# Mutating a minibinder against a VOC family protein

The target is a VOC family protein from Pseudomonadota.

Target sequence: MSIFHLAFNVDDLDSTRAFYGTLLGCPEGRSSETWVDFDFFGHQLSCHLGQPFASAPTGKVGVHKVPMPHFGAVLPMAEWRALADRLAKHGTAFILAPQIRFEGQPGEQSTMFFSDPSGNPIEIKGMARLDGAFAT

Starting binder: SAYERFLRKSAFFFYIIKDALKEAVARSGDKRAKKDAVRSFKRAVGKFEKLKRAGEGSSELPRLIRELRKAARAADRALRALQRSA

In silico complex, binder last:
């Protein structure tokens, strides 16, 4: 078993901890004065103080342009719904608002795009069965 | 501006931490941990208000930012301690 690891820059550790640790509910790992790790839905994010990477609205989800690059996770649908509700309750400014695609069909999935406080773009997807993320 | 972006990040921090603090206070029976977390949060808010009053052009901003960050970390630690006691 391996886990995915992603390191990227954030410009403020306090708001980063509030976002990933408190709002998203991701357990904090190790840290220093200049970086902090999180258990991001079973994967490791390593957030380091520095200038965040650039992104541009060059991806597509249906007719919508979305930022590239972005990162995220695919969650079971119930977990995705709970997170979407929590984010909405806290006034999140979505890049792409929570929505369900192909509802009632085998390919049913959901998505939402938002940013962390440093502007790093995140997509969280939901699926009824996680193995659908690897379908051919 | 950088100042305005910092204010928005700080406001986000306080909004999120305040919500979590309310929940943790409601769930905990640990009077000392509750008192410490509330006091630490109020002190950090006071530092934030002082920074906002100083304004973007103030020569005091570097000092006020350092003071705010120190108080914010203390408030975060006290909140985590309260959550563990619940």

All structures and outcomes here are model predictions, not laboratory measurements.

## The hydrophobic face of helix 1

What does F12->G + I16->T do, when the binder's F12 rests against target S15, A18, F19 and P117, and its I16 against A18, T22, L23 and H90? Predicted affinity decreases. G12 makes no lasting contact, and T16 keeps only target A18 and H90. A few contacts form elsewhere, but they probably cannot replace the lost hydrophobic surface.

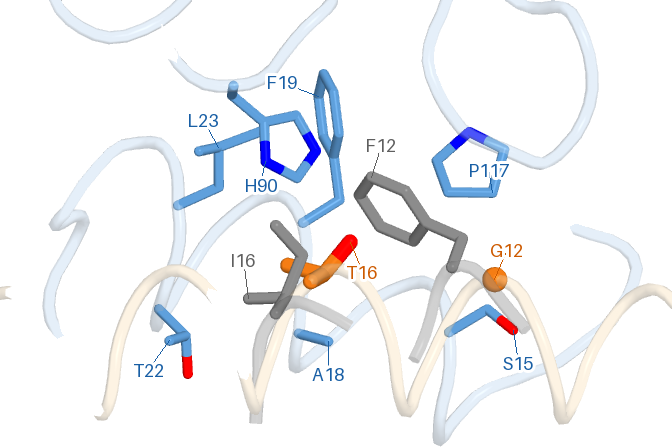
F12->G + I16->T near target S15, A18, F19, T22, L23, H90 and P117, with old side chains gray, new ones orange and target residues blue. Here and below, any dashes link polar atoms that lie close in one sampled model; the text counts only contacts that most of the models share.

How about F13->R + R73->N, where the binder's F13 lies against target D14 and its R73 only grazes it? Predicted affinity decreases sharply, and the binder has no reliable placement. Arginine might seem a natural partner for aspartate, but the ring's packing may matter more.

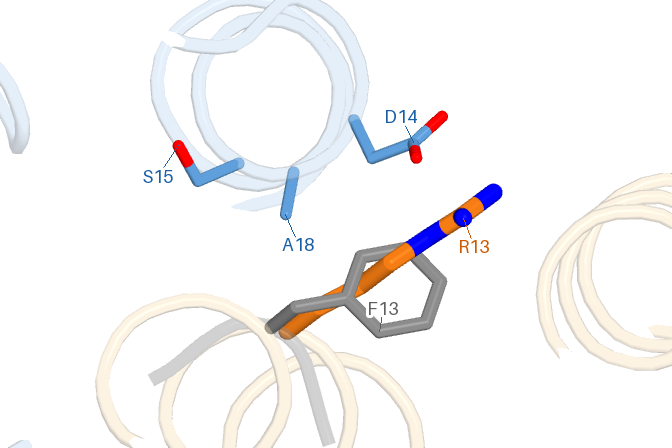
F13->R beside target D14, S15 and A18.

What happens with Y15->N + I16->Y, which changes a tyrosine touching target H90 along with the isoleucine beside it? The result is a large decrease in predicted affinity, with no dependable complex. Tyrosine may be too bulky for the space between target A18, T22, L23 and H90.

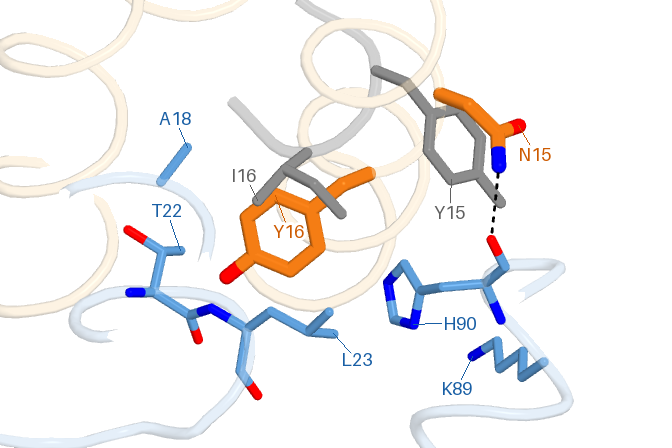
Y15->N + I16->Y near target A18, T22, L23, K89 and H90.

And F12->I + I16->L, which keeps both binder residues around target A18 hydrophobic? Predicted affinity again decreases steeply, and the binding mode is uncertain. Shape seems to count as well as greasiness: isoleucine lacks the flat ring, and leucine branches at a different carbon from isoleucine.

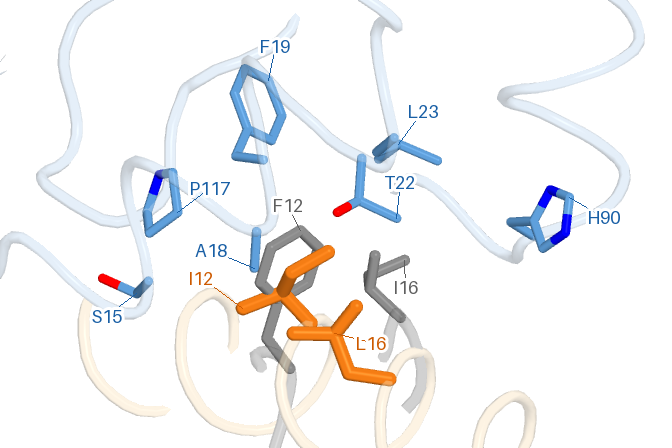
F12->I + I16->L against target S15, A18, F19, T22, L23, H90 and P117.

## Around target H90 and D14

What comes of Y15->K + R69->H, given that binder Y15 touches target H90 and binder R69, on helix 3, forms salt bridges with D12 and D14? This step decreases predicted affinity. K15 touches target H90 and hydrogen-bonds to its backbone, while H69 hydrogen-bonds to target D14. The binder also loses D19's hydrogen bond to H90 and F12's contact with target A18, which may contribute.

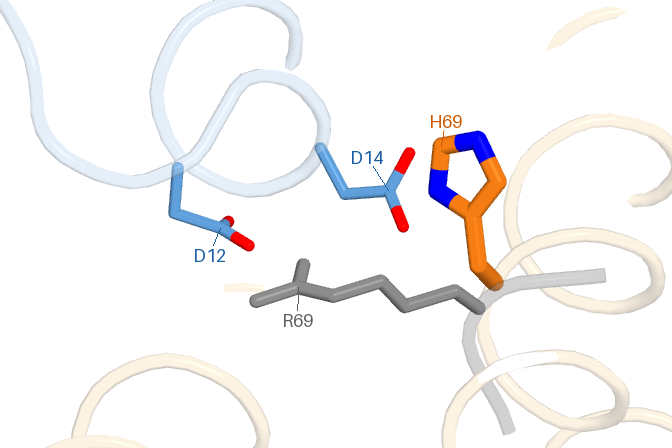
R69->H beside target D12 and D14.

How does F13->L + I16->F fare, removing a ring at target D14 and adding one where isoleucine meets A18, T22, L23 and H90? Predicted affinity decreases greatly. No trustworthy arrangement emerges, so crowding at binder position 16 is only a plausible cause.

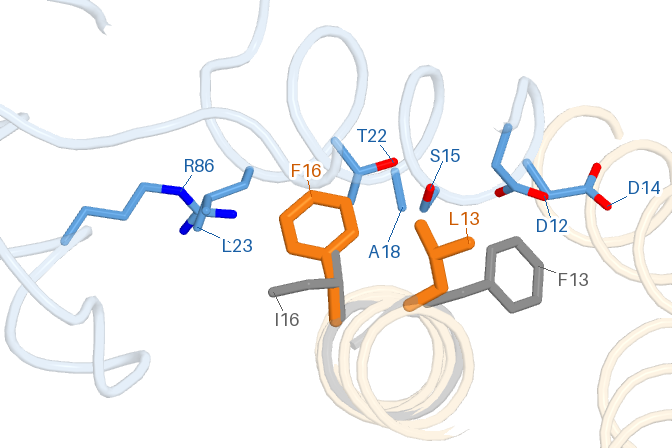
F13->L + I16->F, laid onto the parent's pose, near target D12, D14, S15, A18, T22, L23 and R86.

Binder D19 touches and hydrogen-bonds to target H90, and binder A20 just reaches T22, so what does D19->N + A20->K do? It sharply decreases predicted affinity and leaves the complex unresolved. The mutations remove a negative charge and add a long, positive side chain, either of which could disturb this edge.

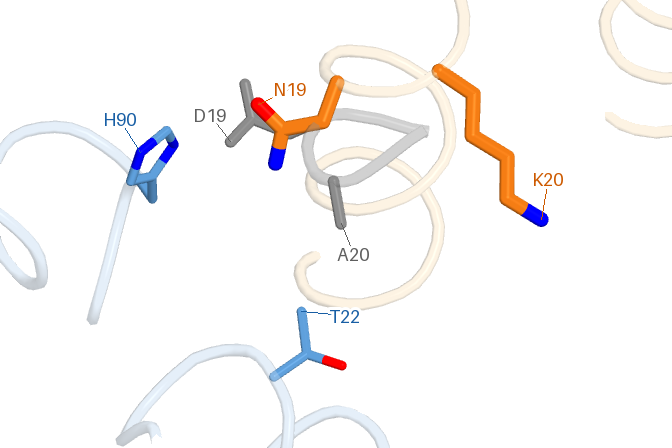
D19->N + A20->K near target T22 and H90.

What about F13->Y + R69->G, changing the ring on target D14 and the arginine that pairs with D12 and D14? A large decrease in predicted affinity follows. Y13 touches target D14 and A18, but binder F12 loses A18, and G69 hardly reaches D14. Giving up the salt bridges with no polar contact in return is a likely cost, and glycine may also loosen the helix.

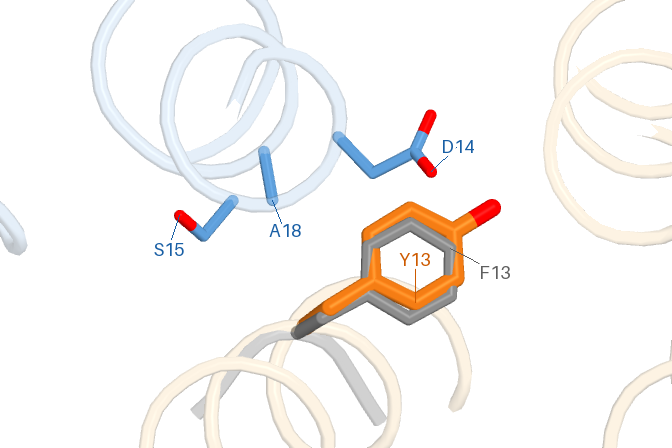
F13->Y beside target D14, S15 and A18.

Binder A72 and R73 only brush target D14, so does A72->I + R73->E matter? It does: predicted affinity decreases steeply. I72 now rests against D14, but E73 brings a negative charge close to that same aspartate, and repulsion probably outweighs the added packing.

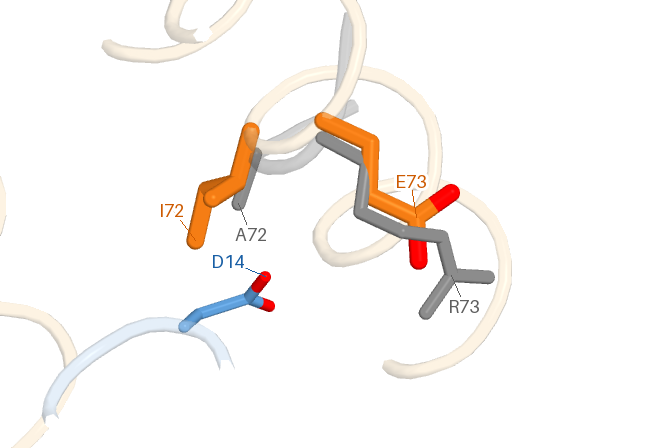
A72->I + R73->E next to target D14.

What does Y15->T + R69->H do, again replacing the tyrosine on target H90 and the arginine bridging D12 and D14? Predicted affinity increases, and this becomes the parent sequence. T15 has no persistent target contact, H69 hydrogen-bonds to D14, and binder R73 gains a salt bridge with target E28. The earlier Y15->K + R69->H variant differs only at position 15, so threonine suits this background better than lysine, perhaps by letting the helices settle differently.

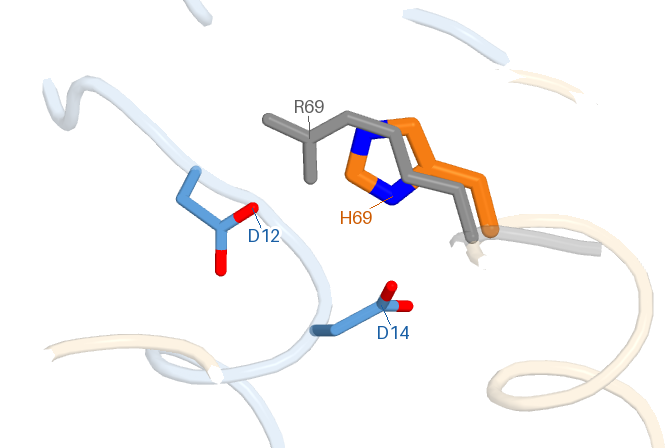
R69->H with target D12 and D14.

## Where both helices meet target R17, A18 and T22

What is the effect of I16->W + R80->N, where binder I16 sits among target A18, T22, L23 and H90 and binder R80 skims R17? Against the new parent sequence, predicted affinity decreases sharply, and the binder cannot be placed with confidence. Tryptophan is probably too large for the site.

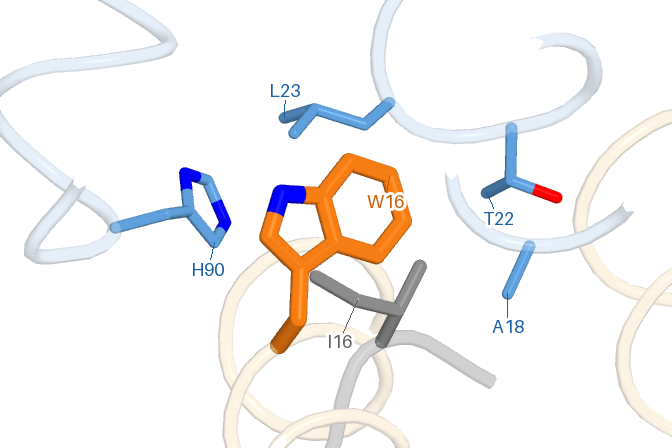
I16->W among target A18, T22, L23 and H90.

How about I16->K + R73->E, changing that same isoleucine and an arginine that lies against the like-charged target R17 while pairing with E28? Predicted affinity decreases by a wide margin, with no clear binding mode. Lysine would bring charge into a largely nonpolar patch, and glutamate would face the target's acidic E28, so both are suspects.

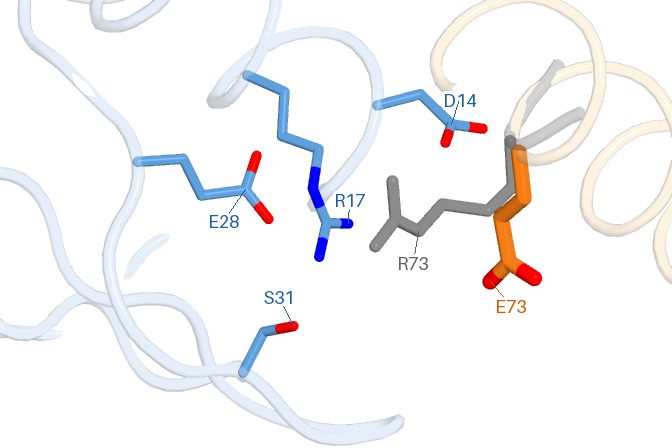
R73->E, laid onto the parent's pose, near target D14, R17, E28 and S31.

With binder F13 on target D14, and binder I17 only grazing A18 and T22, what follows from F13->N + I17->M? There is a large decrease in predicted affinity, and no convincing complex. Losing the phenylalanine may be responsible, as in other steps at position 13, though methionine's effect cannot be separated.

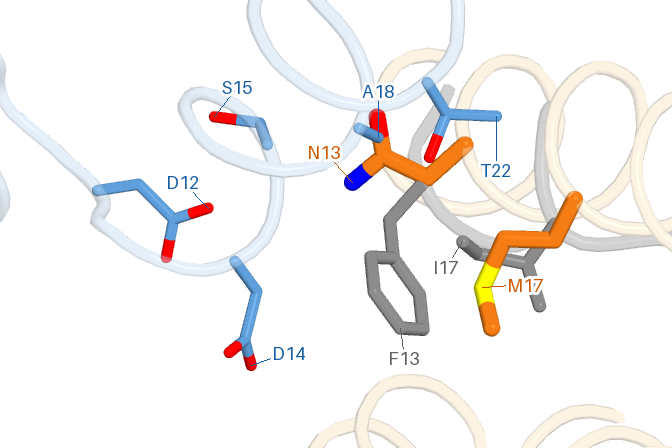
F13->N + I17->M near target D12, D14, S15, A18 and T22.

What does K18->G + R80->K do, when binder K18 has no lasting target contact and R80 scarcely reaches target R17? It increases predicted affinity, and both mutations join the parent sequence. K80 hydrogen-bonds to target T22, and binder I17 now settles against A18 and T22. These contacts may explain the gain, although G18, itself without a stable contact, could help indirectly.

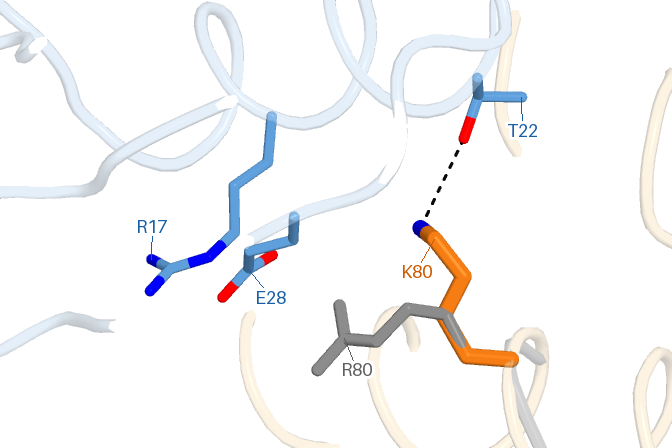
R80->K near target R17, T22 and E28.

## The acidic edges at target E28 and D11

Binder I65 has no regular target contact, and binder D76 sits near the like-charged target E28, so how does I65->V + D76->Y fare? Predicted affinity decreases. V65 stays out of contact, while Y76 lies against target R17 and hydrogen-bonds to E28, and binder K80 gains a bond to the target's G21 backbone. However, binder A72 and R73 lose their packing against D14 and R17, respectively. Tyrosine may displace useful contacts, or valine may weaken the binder's own packing.

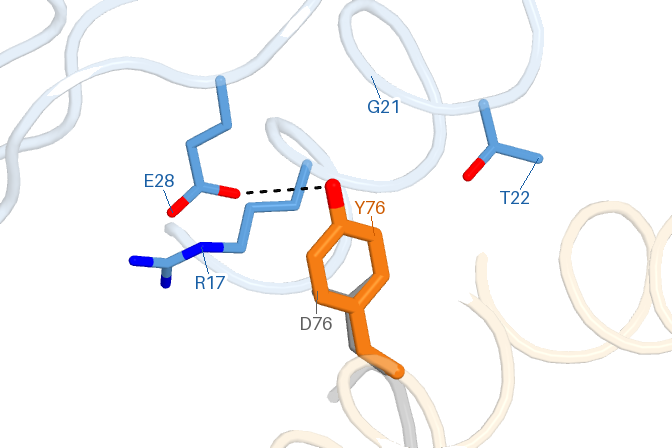
D76->Y near target R17, G21, T22 and E28.

What about K9->H + T15->S, where binder K9 touches target D11, D12 and P117, forming a salt bridge with D11, and T15 has no steady partner? Predicted affinity is essentially unchanged, and the parent sequence stays. H9 keeps those neighbors and hydrogen-bonds to target D11 and S15, plausibly offsetting the lost salt bridge. The binder's S15 remains unengaged, and its F12 loses target A18.

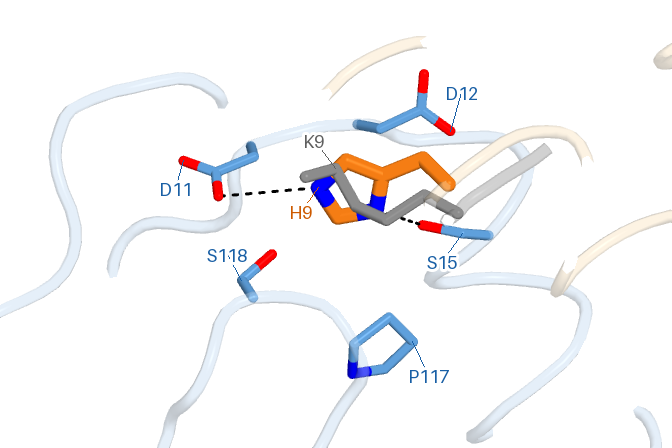
K9->H near target D11, D12, S15, P117 and S118.

What results from I16->V + D76->Y, trimming the isoleucine on target A18, T22, L23 and H90 and replacing the aspartate near E28? The step decreases predicted affinity. V16 loses H90, and Y76 again meets target R17 and E28. Binder R73 leaves those two for a salt bridge with target E33, and binder A72 loses D14. Both tyrosine variants thus disturb helix 3's contacts, though the shorter valine may share the cost.

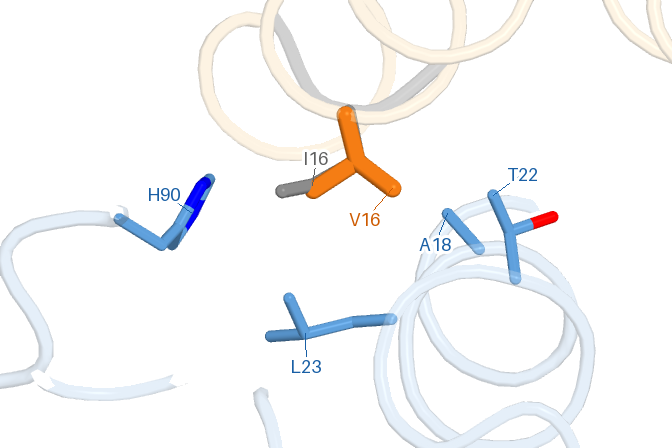
I16->V among target A18, T22, L23 and H90.

## The whole interface

The best design carries Y15->T + K18->G + R69->H + R80->K. Its modelled interface is confident, and its predicted affinity is far higher than at the start.

Final binder: SAYERFLRKSAFFFTIIGDALKEAVARSGDKRAKKDAVRSFKRAVGKFEKLKRAGEGSSELPRLIRELHKAARAADRALKALQRSA

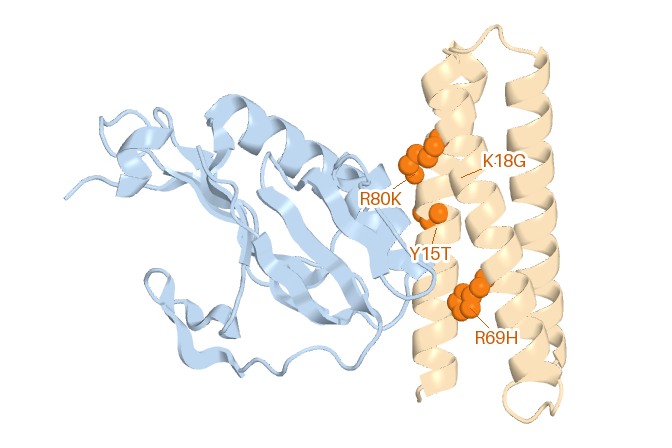
The final complex, with the target pale blue, the binder pale orange and side chains that differ from the start as orange spheres.

Every step changes two residues, so lessons about single positions are inferences. On the binder's helix 1, the predictions favor closely fitted hydrophobic side chains: F12 against target A18, F19, L23 and P117, F13 against D14, and I16 among A18, T22, L23 and H90, supported by binder I17. Binder position 9 accepts lysine or histidine facing target D11, and position 15 needs no direct contact.

On helix 3, they favor polar partners: binder H69 for target D14, R73 for target E28 and K80 for target T22. They disfavor variants that replace either interface phenylalanine or change I16, especially to something bulky or charged. The same goes for binders with glycine at 69, glutamate at 73, tyrosine at 76 or D19->N + A20->K.